Side-chain changes in a nanobody modelled against a Cocleimonas TfoX/Sxy protein

The starting design was a 122-residue nanobody, modelled with its three CDR loops and part of its framework against a TfoX/Sxy family regulator of competence genes from Cocleimonas, possibly a single domain of that protein. All structures and binding outcomes here are predictions from modelled interfaces, not measurements.

Target: MSVSAEYLAYIQDLLCDVPDVSVKAFFGGKSLRSRYRVSPEGEYQEQLEEIQFAMIIDDVLYFVVDDQSRPKYETLGMTPFEYEKKTGTVKVRKFYTAPESCFEDQDVMHEWAKEALQAASRSQ

Starting nanobody: QVQLQESGGGLVQAGGSLRLSCAASGTIGSILFMGWYRQAPGKEREFVATITRRGSTYYADSVKGRFTISRDNAKNTVYLQMNSLKPEDTAVYYCAVSVLIPGGGGRFYRYWGQGTQVTVSS

This is the structural model for those sequences.
């Protein structure tokens, strides 16, 4: 099973300050979505459509990144989601592992999740 | 490197109560959540309850309203108060502790206790 119930509960608990988080099945895992976008100024703005800002696969949390946010993840040593095909490893550079500090401090989790939602908002 | 010791199991009449405890010791990293699973004879181990570091709780539907999970972070101990017990609650109850894997991108390693028997007679 790709996402355990207790892992999902734990992540949702840490994301309590992100408005309107919903969860959907997503390619062997779970998509985390919100009906709020984040403006360039960092403000939450409600909208009609849900935006995916994260995913969980195999009890690992990944955040959405774009070209603007990706360097910060790479500087911290975070890596893209990868999977194996017969022809080799495929890297999905839209999704990077969440920094470990997110799991120890709810305010840190919120800051990174908000940035992920902002990155996702830029790609709309 | 993490040792888990469950206690508090036993035989009880239907409608009765038991309180389970599980203490974690050894080389303990950052504990993310603690919980309980159970396994009846001939069945798969099933989730019962979990509690996060912040104290948020989650329960299987079959035990909601009857069981209460709690933890003492200073003692690395998790408790399961089981009220209104039914014969179908009869199982070996296992403590589980999930510890963050350093450098694992948010992955955790799950440690299991040896289990404590709970038997509910009708």
């Amino acid at each position: 099973m790709s996402v355990s119930a207790e892992y999902l509960a734990y992540i949702q608990d840490l994301l309590c300050d992100v408005p309107d988080v919903s969860v959907k099945a997503f390619f062997g895992g779970k998509s985390l979505r919100s009906r709020y976008r984040v403006s360039p100024e960092g403000e939450y703005q409600e909208q009609l459509e849900e935006i995916q800002f994260a995913m969980i696969i195999d009890d690992v949390l990944y955040f959405v990144v774009d070209d603007q946010s990706r360097p910060k993840y790479e500087t911290l040593g975070m890596t893209p989601f990868e999977y194996e095909k017969k022809t080799g490893t495929v890297k999905v550079r839209k999704f990077y592992t969440a920094p470990e500090s997110c799991f120890e401090d709810q305010d840190v989790m919120h800051e990174w999740a908000k940035e992920a939602l902002q990155a996702a908002s830029r790609s709309q | 490197q993490v040792q888990l010791q469950e206690s508090g199991g036993g035989l009880v009449q239907a409608g009765g109560s038991l309180r389970l405890s599980c203490a974690a010791s050894g080389t303990i990293g950052s504990i993310l959540f603690m919980g309980w699973y159970r396994q009846a004879p001939g069945k798969e181990r099933e989730f019962v309850a979990t509690i996060t570091r912040r104290g948020s709780t989650y329960y299987a539907d079959s035990v909601k309203g009857r069981f209460t999970i709690s933890r003492d972070n200073a003692k690395n101990t998790v408790y399961l108060q089981m009220n209104s017990l039914k014969p179908e609650d009869t199982a070996v109850y296992y403590c589980a502790v999930s510890v963050l894997i350093p450098g694992g991108g948010g992955r955790f390693y799950r440690y299991w206790g040896q289990g404590t028997q709970v038997t509910v007679s009708s």

Numbering is sequential along each chain, not by an antibody scheme. CDR1, CDR2 and framework Y37 lay along the target helix bearing E6, A9, Y10 and D13. CDR3 formed a salt bridge to target E6 and reached across to target Y7, D59, V60, E100 and E104. Each variant was made from, and compared with, the best design so far, the incumbent.

Variant 1. L32G changed a CDR1 leucine resting on target Y10, and R110M changed the CDR3 arginine paired with target E6. The variant underperformed in silico. It could not be placed reliably on the target, and the loss of either hydrophobic cover or charge pairing may have been responsible.

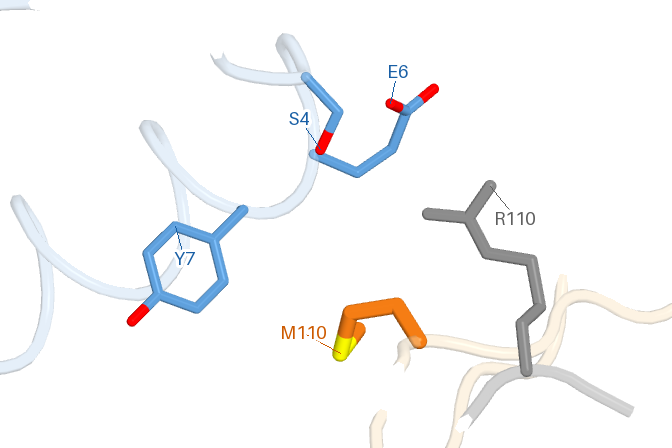
R110M near target S4, E6 and Y7, with the old side chain gray, the new one orange and target residues blue. Throughout, dashed lines are the polar contacts of just the one model drawn; the discussion ignores those that don't recur across predictions.

Variant 2. L100I altered a CDR3 leucine lying against target E104. The change was predicted to be tolerated but offered no gain, and the incumbent stayed. The isoleucine met target E100 and F103 instead, while binder F108 picked up target Y10, suggesting an even exchange of packing.

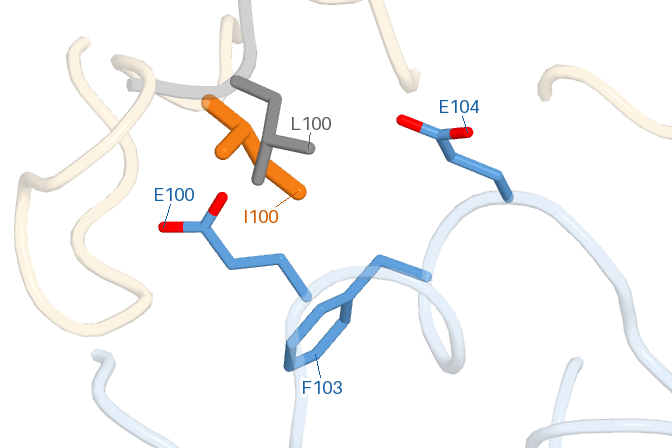
L100I with target E100, F103 and E104.

Variant 3. S30Y in CDR1 came with P102H and G105W in CDR3. The serine had grazed target E104, the proline target E100, and the glycine target V60, T97, A98 and F103. Predicted affinity was essentially unchanged, and none was kept. Y30 settled against target E104 and W105 against target M78, T97 and E100, while H102 stayed peripheral. Added bulk apparently found room without net benefit.

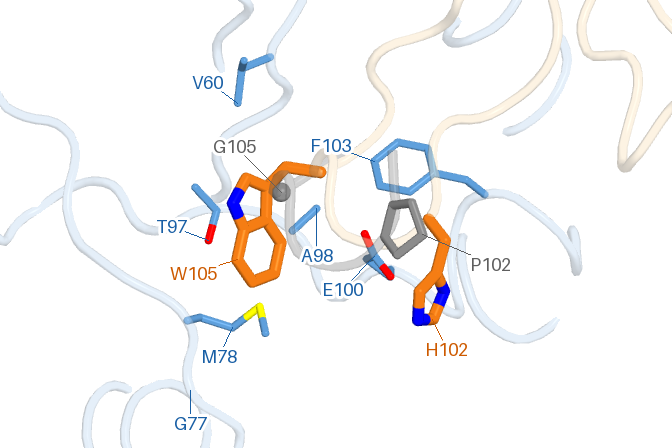
G105W and P102H near target M78, T97, E100 and F103.

Variant 4. S56D replaced a CDR2 serine hydrogen-bonded to target D13, and L100D replaced the leucine beside target E104. This pair was predicted to bind worse. No dependable arrangement emerged, plausibly because each new carboxylate faced an acidic part of the target.

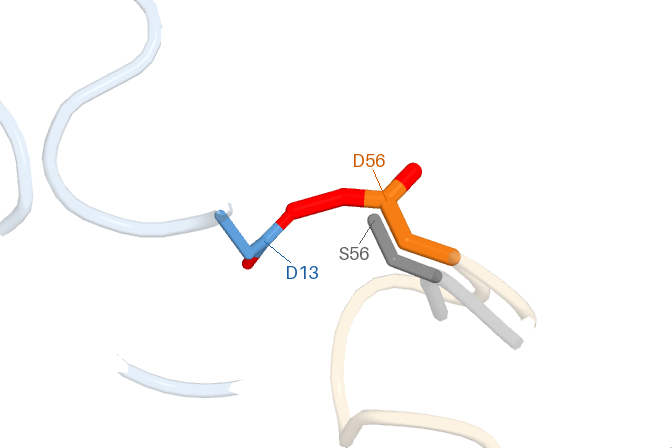
S56D beside target D13.

Variant 5. S30R, G105P and R110E changed the serine near target E104, the glycine skimming target V60, T97 and A98, and the arginine bridging to target E6. Predicted affinity fell. The binding geometry was left uncertain, but a glutamate could repel target E6, and proline restricts the backbone and lacks an amide hydrogen.

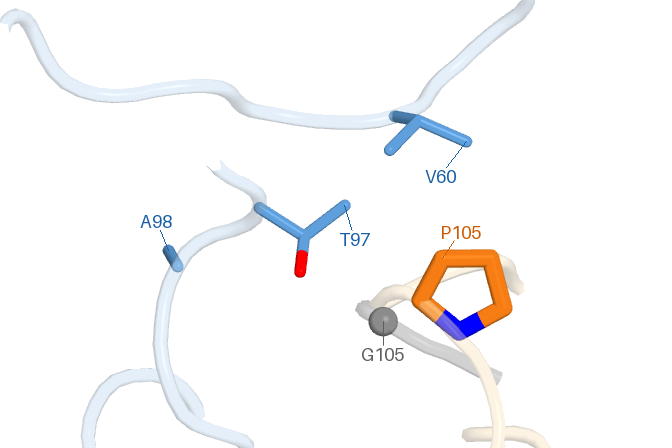
G105P near target V60, T97 and A98.

Variant 6. F108Y added a hydroxyl to the CDR3 ring that sat against target Y7 and D59. It was predicted to stabilize the complex greatly, and the variant became the incumbent. Y108 kept both contacts and hydrogen-bonded to target D59, while binder F33 gained contact with target Y7. The hydroxyl probably supplied a partner for the carboxylate at no cost in aromatic packing.

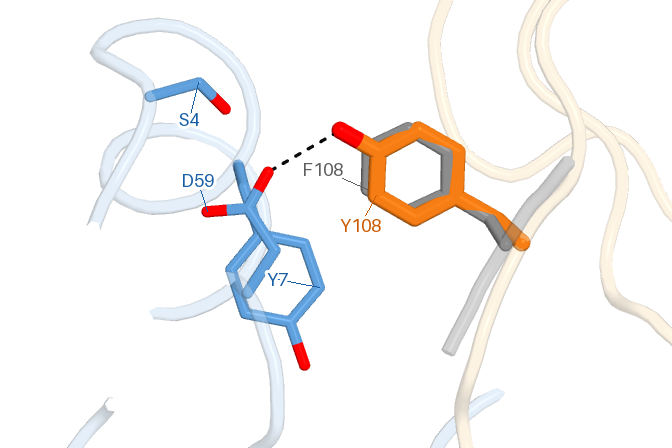
F108Y with target S4, Y7 and D59.

Variant 7. Y58V shortened a CDR2 residue resting on target A9, and I101L reshaped a CDR3 residue at the fringe of target E100. The variant far outperformed the incumbent in silico and replaced it. V58 only brushed target A5 and A9, L101 made no lasting contact, and binder R54 lost its salt bridge to target D13. However, the backbone of binder G105 now hydrogen-bonded to target Y7 and to the backbones of target L61 and A98. The gain probably came from better seating of CDR3, though neither change can be credited alone.

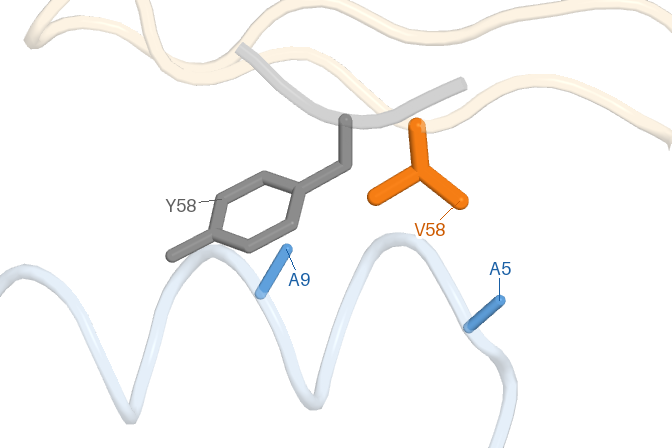
Y58V with target A5 and A9.

Variant 8. P102R replaced the CDR3 proline that lightly touched target E100. It was predicted to be damaging. R102 formed a salt bridge with target E104, but the bonds from binder G105 to target Y7, L61 and A98 disappeared. The new charge pair seemed poor compensation for a disturbed loop.

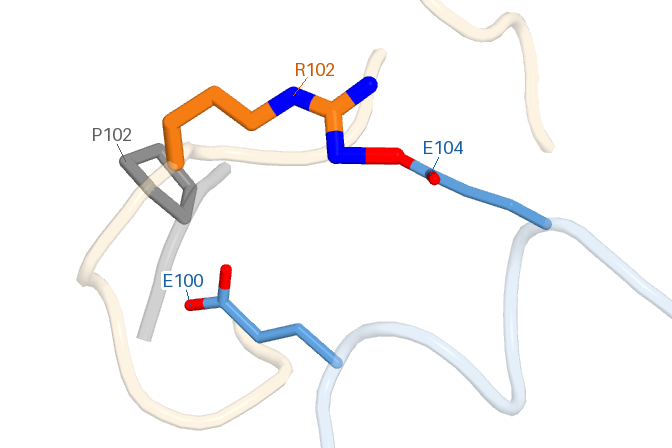
P102R with target E100 and E104.

Variant 9. L32I altered the leucine on target Y10, while S98G and Y109E changed CDR3 residues with no persistent target contact. Predicted affinity rose, and all three were carried forward. I32 still met target Y10, and G98 and E109 stayed clear of the target. Binder Y37 gained packing against target E6, and binder F33 lost target Y7 and Y10. These shifts do not clearly explain the improvement.

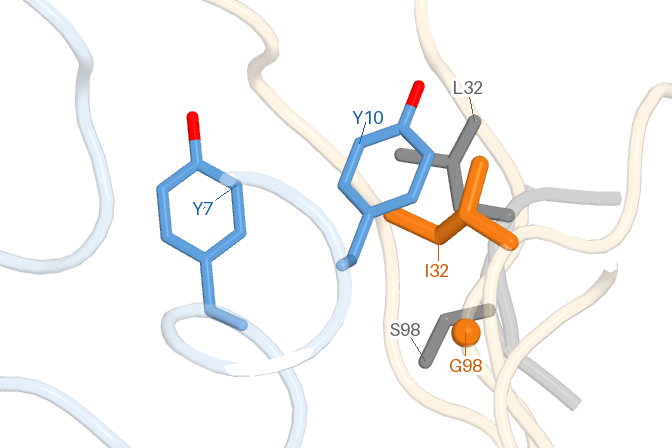
L32I and S98G, shown with target Y7 and Y10.

Variant 10. G105A, R107I and R110T changed, respectively, the glycine bonded to target Y7, L61 and A98, an arginine lying on target V60, and the partner of target E6. Together they were predicted to destabilize the complex severely. A105 met target T97 but lacked the backbone bonds, I107 scarcely reached target V60, and T110 was disengaged. A new hydrogen bond from binder Y108 to target S4 apparently could not offset these losses.

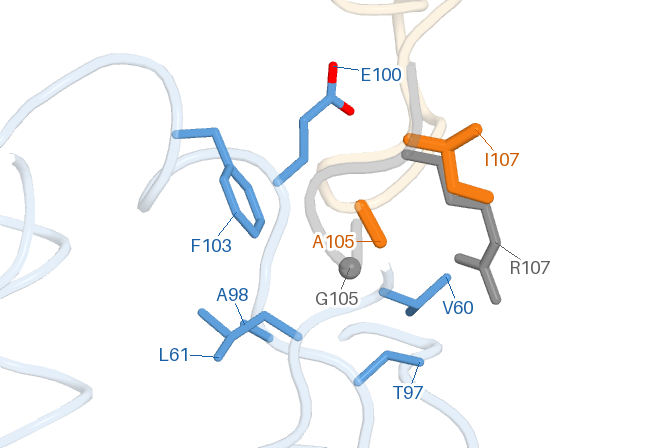
G105A and R107I near target V60, L61, T97 and A98.

Variant 11. R54Y replaced a CDR2 arginine resting against target D13. The change was predicted to be neutral and was not retained. Y54 spread over target Y10, D13, L14 and Q106, while binder T52 lost its packing against target D13. With the salt bridge already gone, this position seemed not to need a charge.

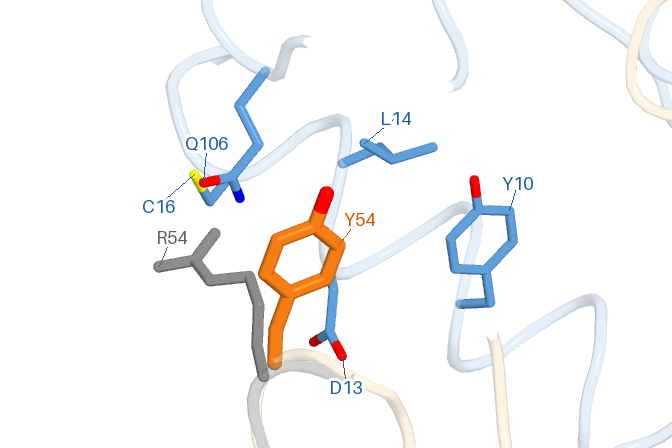
R54Y with target Y10, D13, L14 and Q106.

Variant 12. T52G removed a CDR2 side chain that touched target A9 and hydrogen-bonded to target D13, and G105H enlarged the glycine bonded to target Y7, L61 and A98. The variant was predicted to bind worse. G52 lost contact, H105 traded the glycine's bonds for packing on target M78 and a backbone bond to target E100, and binder L100 left target F103. Either set of lost hydrogen bonds could account for the decline.

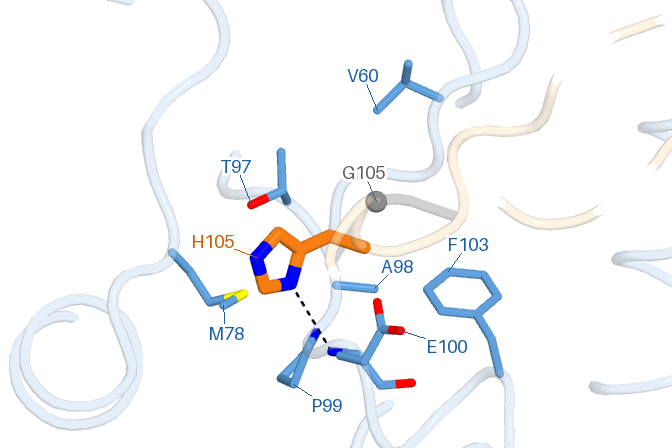
G105H near target M78, T97, A98 and E100.

Variant 13. T50R changed a CDR2 threonine against target E6, L100V shortened the leucine now on target F103, and R110G removed the arginine paired with target E6. Predicted affinity fell sharply, and the model yielded no trustworthy complex. An arginine at binder position 50 evidently did not rescue the combination and may have crowded the site.

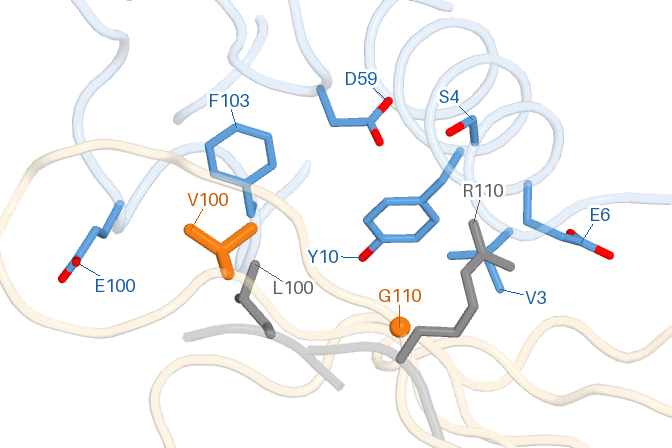
L100V and R110G near target E6, E100 and F103.

Variant 14. S56G removed the hydroxyl bonded to target D13. G104A and G106D added side chains to CDR3 glycines, the first skirting target M78, A98 to E100 and F103, the second backbone-bonded to target Y7. The variant underperformed badly in silico. G56 still bonded to target D13 through its backbone, A104 grazed target E100, and D106 lay against target F103. Binder G103 lost its bond to target E100, positions 105 and 106 lost theirs to target Y7, and L100 left target F103, pointing to a displaced loop.

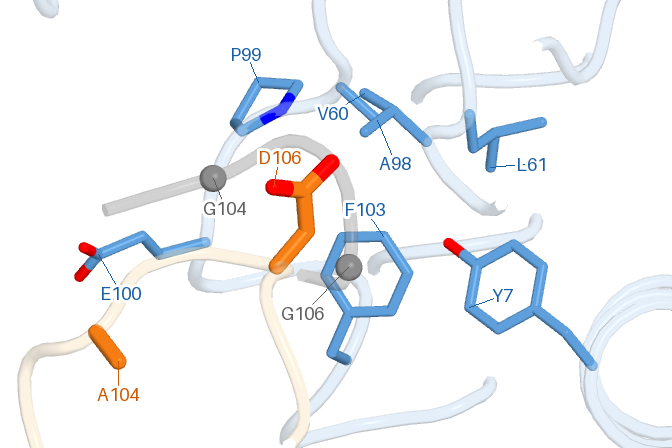
G106D and G104A near target Y7, E100 and F103.

Variant 15. G106I alone replaced the glycine whose backbone bonded to target Y7. It was predicted to be highly damaging. The isoleucine made only glancing contacts and lost that bond, while binder G103 released target E100 and binder G105 released target Y7 and L61. The loop probably needed glycine's small size or backbone freedom here.

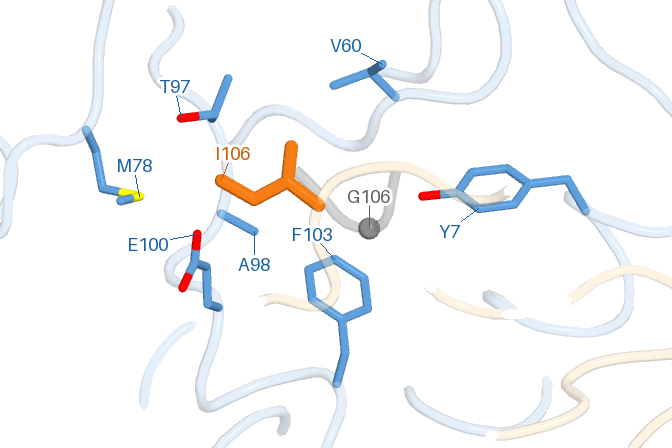
G106I among target Y7, V60, T97, A98, E100 and F103.

Variant 16. F33N replaced a CDR1 ring against target E6, and G104M enlarged the glycine near target M78 and A98 to E100. The pair was predicted to bind much worse. N33 hydrogen-bonded to the backbone of target E6, the M104 backbone bonded to target E100, and binder Y108 gained contact with target E6. Yet framework F47 left target E6, and binder G105 lost target Y7 and L61. Loop disturbance was again a likely cause, although the missing ring may have contributed.

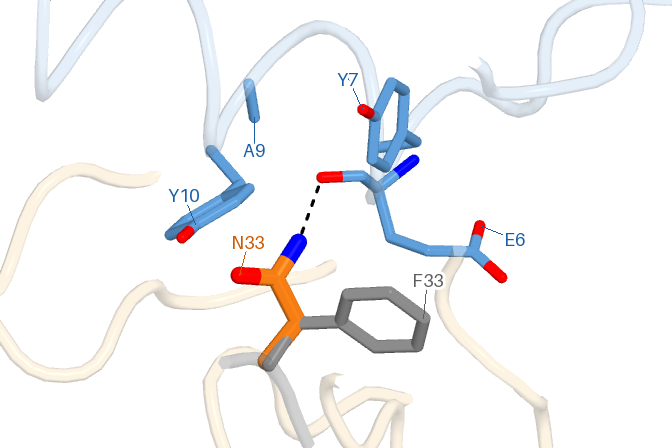
F33N with target E6, Y7, A9 and Y10.

Variant 17. Y108G removed the tyrosine engaging target Y7 and D59, and R110K exchanged the cation paired with target E6. Predicted affinity dropped. K110 preserved the salt bridge, whereas G108 made no sustained contact and binder F47 lost target E6. The missing tyrosine was the likelier cause, though it was not removed alone.

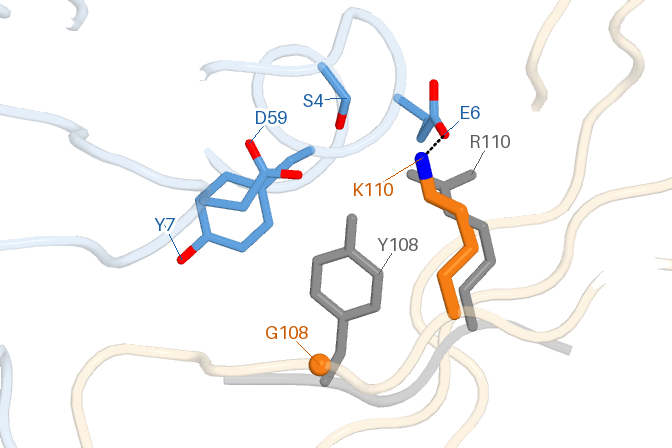
Y108G and R110K with target S4, E6, Y7 and D59.

The best design overall was variant 9, carrying L32I, Y58V, S98G, I101L, F108Y and Y109E. It far outperformed the starting design in silico, and its interface was modelled with confidence.

Final nanobody: QVQLQESGGGLVQAGGSLRLSCAASGTIGSIIFMGWYRQAPGKEREFVATITRRGSTVYADSVKGRFTISRDNAKNTVYLQMNSLKPEDTAVYYCAVGVLLPGGGGRYERYWGQGTQVTVSS

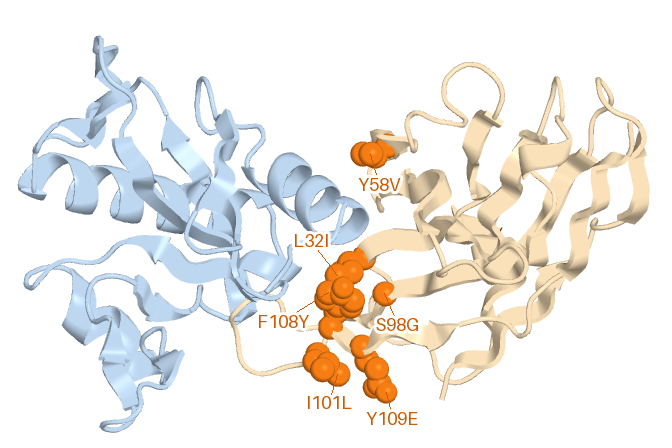
The final complex, with the target pale blue, the binder pale orange and side chains differing from the start as orange spheres.

Against this target, the predictions favor a glycine-rich CDR3 tip at binder positions 103 to 106, whose backbone hydrogen-bonds to target Y7, L61, A98 and E100. They also favor tyrosine at 108, which covers target Y7 and bonds to target D59. The evidence is most direct for G106 and Y108, where single changes had large effects.

Along the target helix, the favored design surrounds E6 with binder F33, Y37, F47, T50 and R110, offers Y10 an aliphatic residue at 32, and gives D13 small hydroxyl side chains at 52 and 56. Every variant that replaced R110 fared worse, although always with other changes. Binder L100 and R107 rest on target F103 and V60, with isoleucine tolerated at 100 and tyrosine at 54.

The predictions disfavor acidic residues facing target E6, D13 or E104, and side chains added at binder positions 104 to 106 once the loop is seated. New contacts, even a salt bridge, did not pay when they came with the loss of that loop's backbone hydrogen bonds.